# Mutational analysis of a minibinder against a DUF7878 protein

The target is a DUF7878 domain-containing protein from *Robertmurraya*, and the sequence used here may represent a single domain of it. Its binding site combines helices, loops and a short stretch of strand, with hydrophobic residues lying among charged ones.

Target sequence: MNPLRLEFKLHKYISVDRKLIKQRNGKLLVDIQGDFEMYIHNKCFFKEPSLALLELGVALTKWDRVRDFTYYTIEHDEREGPLLTFNNKGEKGWRLFSIWQLFESEDSLSIEMITTEVESFLQDLDEELVNTYGFNIEGFLNRKIGFFGI

Starting binder sequence: MKKKRRKEERDLQGKIIEEFLKEYEKEIEEHKDNPDFVFTADYFLEAFREFRKAWYKEEEKEKQ

Backbone model:
């Protein structure tokens, strides 16, 4: 059983400009918002009622699954620290950290536990993005250069 | 560091983002007929980081 659980809900009631969606415009990184919750052993480790979910999804998609993961959101001053990290502590396992964490996590998570839940979250987010806006994260990132005005 | 005053910090970051978006939307309009200029996710993030860096530099000057 995986002790890590990521949950989200897109704020679908927020209007997003269809012109930006067609363009796969980078402003969508801040326009696409939602609830985000992270649980470790059924305890709420981190909860944010308005998070840039596309921005987070892009960051997790680009993570190599091997080295430490660090996520700063443009919605918060990066000088105060990262919103989310996954840090490899060697034989002890991996530790989660957030400047908004509600408790200290243990160094006992495996990379397999983390990557399994991250992939599940990304799959769910992709489904919601497709259903709501007509693109998934890969399609958003791979928009070809030079198609504005065509 | 853990004693972050979330409300005050969100107000500041919200102001920075709002001002950035005004400039960003002007760029979109200025390049609307230029097919070689693409507003990708990477472009947006880099443009914002440069804008915020300049903002912080002005903050440091005001402290003197």

All structures and binding effects described here are computed predictions, not experimental findings.

The 64-residue binder meets the target mainly through two helices and their connecting loop. The target offers nonpolar surface at Leu29, Val30, Ile74 and Phe140, and a largely acidic segment from Glu75 to Glu80. Each design is made from, and compared with, the best design so far, called the reference.

## 1. V38S and A41E

In terms of predicted binding, V38S with A41E is neither a gain nor a loss. Binder position 38 makes no lasting contact in either form. Glu41 keeps alanine's packing against target Leu29 and Phe140, reaches Leu141 and forms a salt bridge with Lys62. However, the pose shifts and binder Gln13 loses its hydrogen bond to the target Ile74 backbone, possibly offsetting these additions.

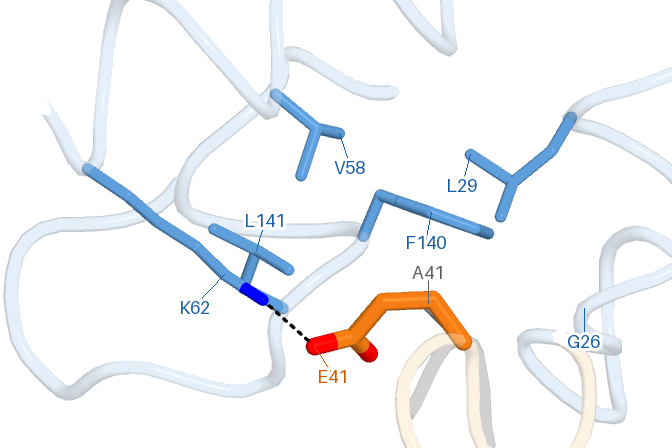
A41E, with the old side chain gray, the new one orange, and target residues including Leu29, Lys62 and Phe140 blue. Here and below, any dashes link polar atoms that lie close in one sampled model; the text follows the consensus of the predictions, so the two can differ.

## 2. Y24E

Compared with the reference, Y24E is predicted to bind worse. Tyr24, in the binder's first helix, hydrogen-bonds to target Asn25, whereas glutamate finds no stable partner. The shorter side chain, which lacks a hydroxyl donor, probably cannot reproduce this bond.

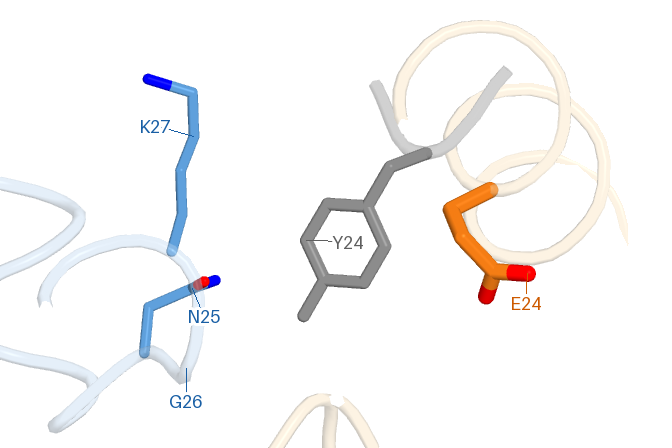
Y24E beside target Asn25, Gly26 and Lys27.

## 3. R52K

The modelled interface after R52K is plausibly as stable as before. At this position in the binder's second helix, lysine preserves both the packing and the salt bridge with target Glu78, suggesting that arginine's guanidinium group is not specifically required.

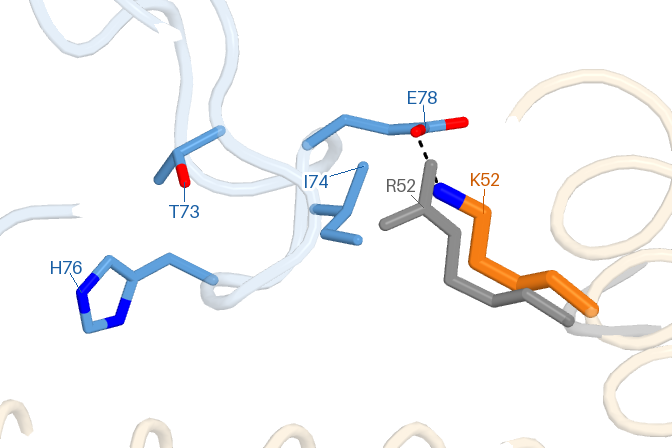
R52K with target Ile74, His76 and Glu78.

## 4. E9A and F44V

For predicted binding, E9A with F44V is a step backward. Binder Phe44 lies across target Gly26, Lys27, Val30 and Ile74, while valine reaches only Gly26. Alanine at binder position 9 removes a negative charge near target Asp77 and Glu80, but gives up most of the packing there. Lost surface contact at either position could explain the result.

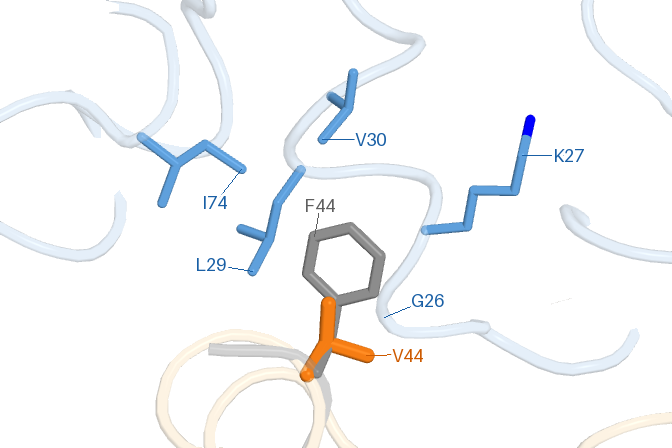
F44V facing target Gly26, Lys27, Val30 and Ile74.

## 5. E9Q and F39P

E9Q with F39P is predicted to bind better than the reference, and both mutations are carried forward. Binder Gln9 still rests against target His76 and now hydrogen-bonds to Glu80, where glutamate brought like charges together. Pro39, in the binder's loop, retains the backbone hydrogen bond to target Gly26, and binder Ile17 gains contact with target Ile74. Reduced repulsion and a stiffer loop are both reasonable explanations, which this design cannot separate.

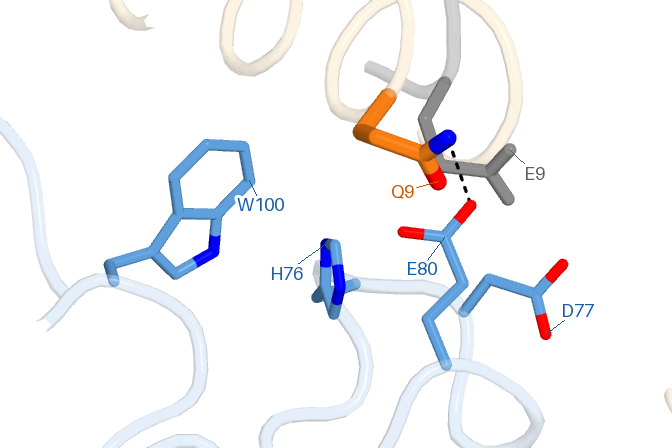
E9Q among target His76, Asp77, Glu80 and Trp100.

## 6. R10K and Q13G

After R10K and Q13G, the modelled interface is plausibly more stable, and this design becomes the reference. In the binder's first helix, Lys10 lacks arginine's salt bridge to target Glu48, and Gly13 only grazes target Glu75, His76 and Asp77, against which glutamine packs. Binder Ile17 and Ala41 also lose some packing. These losses do not explain the improvement.

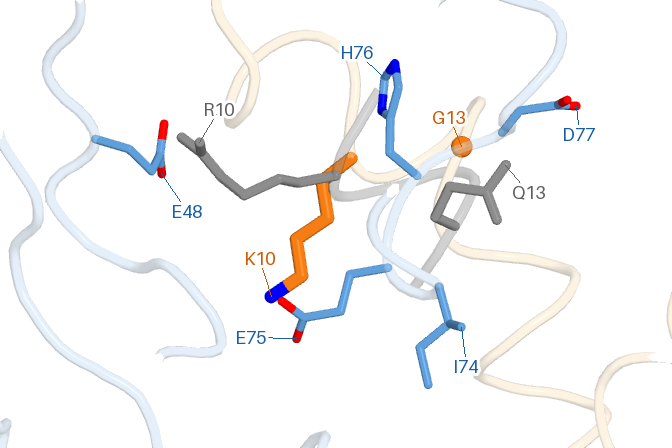
Q13G and R10K with target Glu48, Glu75, His76 and Asp77.

## 7. K4L and R52Q

K4L with R52Q brings neither gain nor loss in predicted binding and is not retained. Neither residue at binder position 4 engages the target consistently. Gln52 stays against target Glu78 without a salt bridge, while binder Arg49 forms one with that glutamate and may compensate.

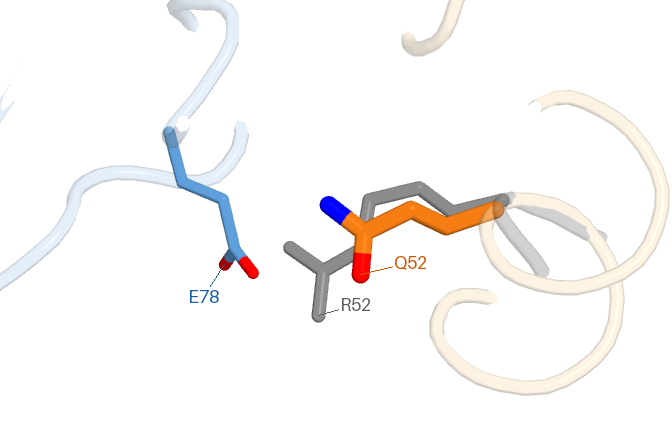
R52Q beside target Glu78.

## 8. A41G and F48K

Against the reference, A41G with F48K is predicted to be far worse. In the reference, binder Ala41 touches target Phe140 and binder Phe48 rests on target Ile74. The mutant cannot be placed reliably, so its contacts are unknown. Glycine may weaken the second helix, and lysine may put charge against a nonpolar surface.

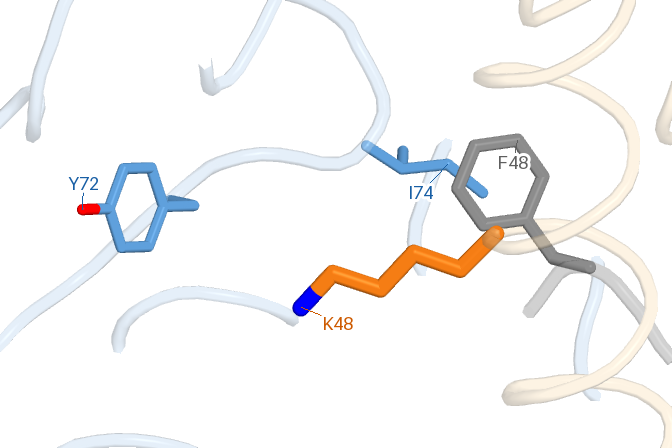
F48K near target Tyr72 and Ile74.

## 9. L21Y and F44E

The modelled interface after L21Y and F44E is plausibly much less stable. Binder Leu21 and Phe44 both lean on target Lys27 in the reference, but the mutant yields no dependable binding arrangement. Burying glutamate near target Val30 and Ile74 would probably be costly, although the bulkier tyrosine may also contribute.

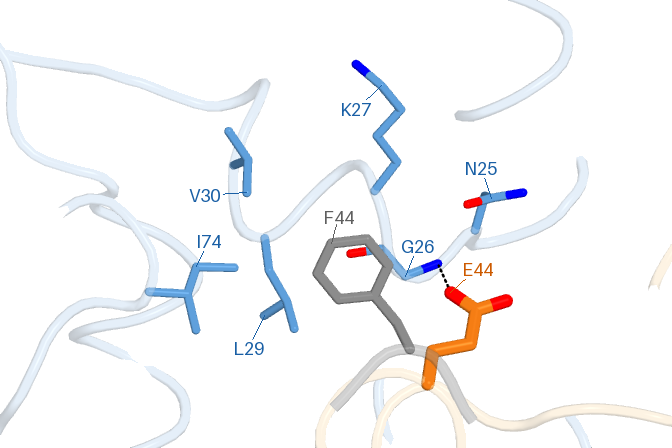
F44E with target Gly26, Lys27, Val30 and Ile74.

## 10. A41R

In terms of predicted binding, A41R is a large step backward. Like alanine, arginine contacts target Phe140, and it also reaches Leu141, but its positive charge approaches Lys62. Binder Pro39 loses its hold on target Asn25 and Gly26, and binder Phe44 leaves target Val30. Since glutamate is tolerated here in design 1, charge repulsion, perhaps compounded by arginine's length, is a likely cause.

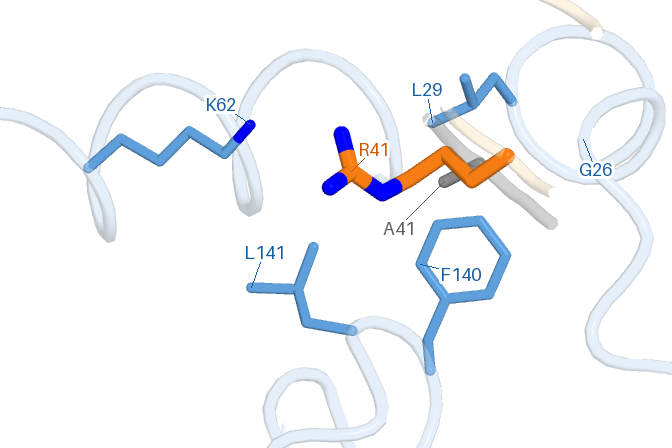
A41R near target Lys62, Phe140 and Leu141.

## 11. Y24D

Y24D is expected to bind worse than the reference. Aspartate, like glutamate in design 2, loses the hydrogen bond to target Asn25 and makes no lasting contact in its place. This agreement supports a role for the tyrosine, although both replacements also introduce negative charge.

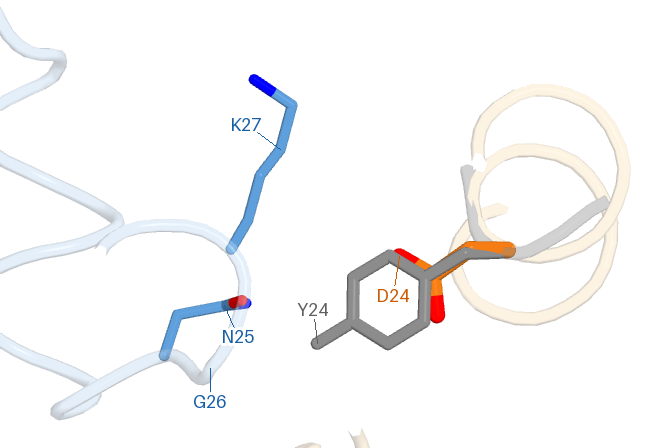
Y24D beside target Asn25, Gly26 and Lys27.

## 12. R6K

With R6K, the computed interface is plausibly as stable as before. Lysine, early in the binder's first helix, keeps arginine's packing against target Trp100 but loses the salt bridge to Glu48. That ion pair therefore appears dispensable in this setting.

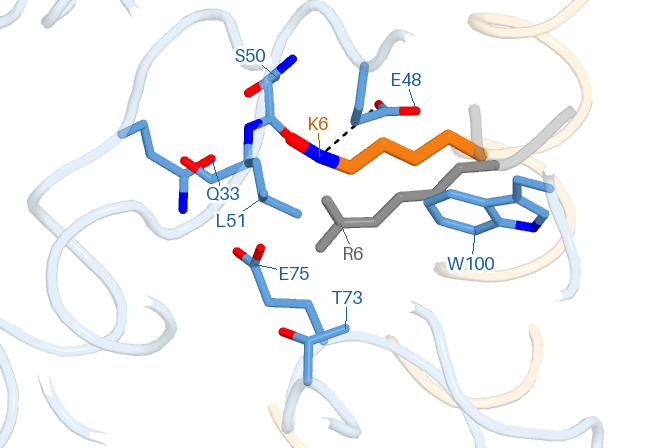
R6K with target residues including Glu48 and Trp100.

## 13. F44L

F44L neither raises nor lowers predicted binding. Leucine retains target Gly26 and Lys27 but not Val30 or Ile74. Elsewhere, binder Ala41 regains target Leu29, and binder Arg6 loses its salt bridge. An aromatic ring thus seems unnecessary at position 44 if a suitably shaped hydrophobic side chain replaces it.

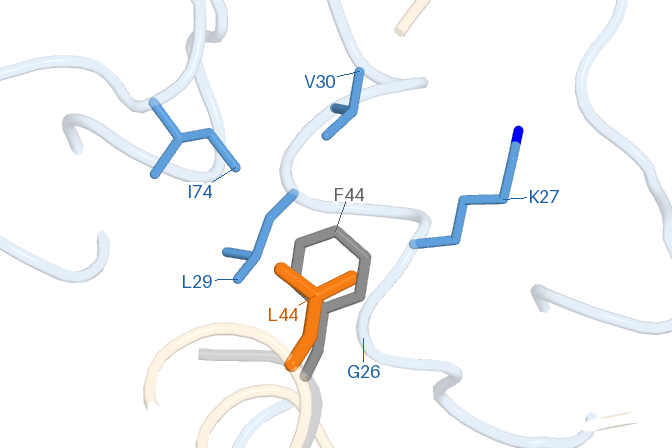
F44L facing target Gly26, Lys27, Val30 and Ile74.

## 14. R5V and I16K

R5V with I16K is predicted to be about equivalent to the reference. Binder position 5 has no persistent contact before or after. Binder Ile16 only brushes target Asp77, whereas Lys16 forms a salt bridge with target Glu78. The new pair may add little because water competes for charged groups.

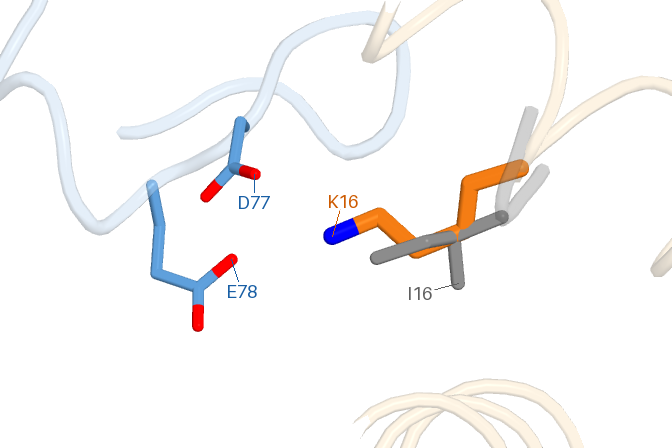
I16K near target Asp77 and Glu78.

## 15. F44N and L45V

Following F44N and L45V, the modelled interface is plausibly far less stable. In the reference, these neighbours in the binder's second helix cover target surface that includes Leu29, Val30 and Ile74; the mutant has no trustworthy pose. A polar asparagine beside a shorter valine probably covers that surface poorly.

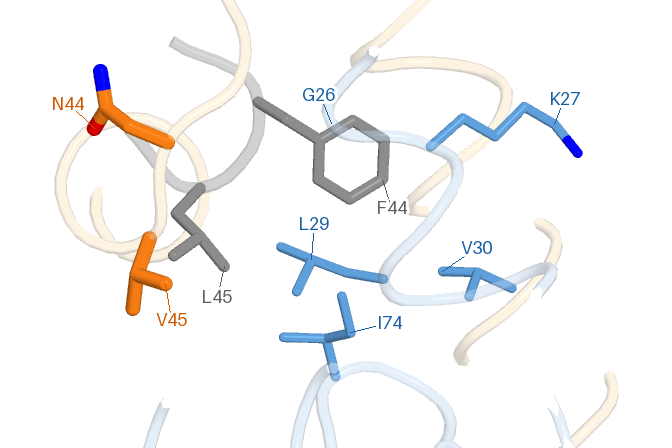
F44N and L45V with target Leu29, Val30 and Ile74.

## 16. L45V and E59Q

For predicted binding, L45V with E59Q is neither a gain nor a loss. Binder Val45 scarcely reaches leucine's partner, target Leu29, and Gln59 forfeits a salt bridge to target Arg79. New contacts from the binder's first helix to target His76 and Asp77 may compensate. The tolerance of valine here points to F44N as the likelier main cause of the loss in design 15.

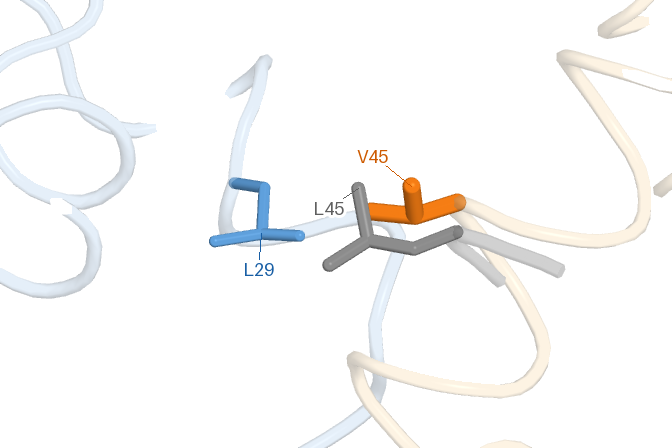
L45V beside target Leu29.

## 17. P39K and F44I

Relative to the reference, P39K with F44I is predicted to bind far worse. Binder Pro39 and Phe44 converge around target Gly26 in the reference, but the mutant's placement is too uncertain to assign contacts. Lysine may loosen the loop, and β-branched isoleucine may fit less well than leucine; neither effect is isolated.

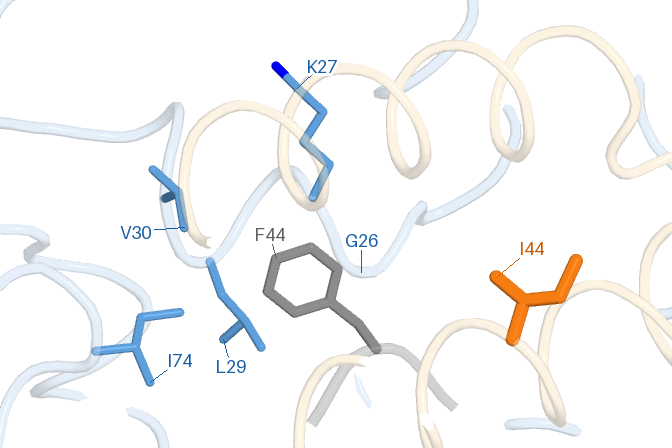
F44I, with the variant laid onto the earlier design's pose, beside target Gly26, Lys27, Val30 and Ile74.

## 18. R5T

The modelled interface after R5T is plausibly more stable, and the mutation is retained. Arg5, in the binder's N-terminal loop, has no regular partner, and threonine only skims target Trp100. Binder Gln9 gains a backbone hydrogen bond with target Asp77, and binder Lys10 meets target His76, although binder Lys4 approaches the like-charged target Arg79. The benefit may be indirect, arising from how the first helix sits.

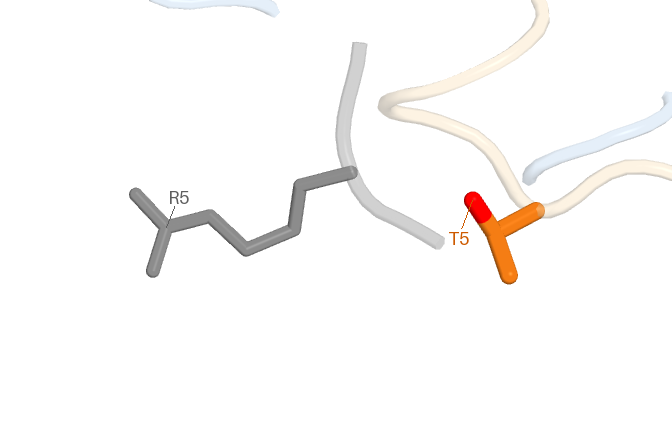
R5T, with the old binder laid onto the new pose and no target residue close enough to be drawn.

## The final design and the target's preferences

Design 18 is the best overall and is predicted to bind far better than the start. It carries R5T, E9Q, R10K, Q13G and F39P. Its interface is modelled with confidence, and in this final model binder Lys10 does form a salt bridge with target Glu48.

Final binder sequence: MKKKTRKEQKDLGGKIIEEFLKEYEKEIEEHKDNPDFVPTADYFLEAFREFRKAWYKEEEKEKQ

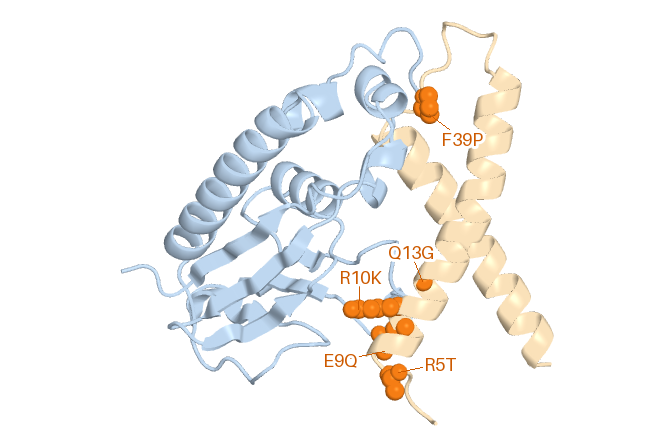
The final complex, with the target pale blue, the binder pale orange and side chains differing from the start as orange spheres.

The predictions favor a hydrophobic face on the binder's second helix, where Ala41, Phe44, Leu45 and Phe48 cover target Leu29, Val30, Ile74 and Phe140. Position 44 accepts phenylalanine or leucine, whereas designs with polar or β-branched residues there fare worse, always alongside another mutation. Arginine at 41 and the combination of Gly41 with Lys48 are strongly disfavored. Nearby, tyrosine at binder position 24, bonded to target Asn25, is preferred to acidic residues, and Pro39 maintains the loop's backbone bond to target Gly26.

At the binder's N-terminal end, the predictions favor threonine at 5 and, as parts of paired mutations, neutral glutamine at 9, lysine at 10 and glycine at 13 near the target's acidic segment. Individual salt bridges from binder positions 6, 52 and 59 appear expendable. Preserving the hydrophobic face and avoiding like charges at positions 9 and 41 seem to matter more to predicted binding than adding ion pairs.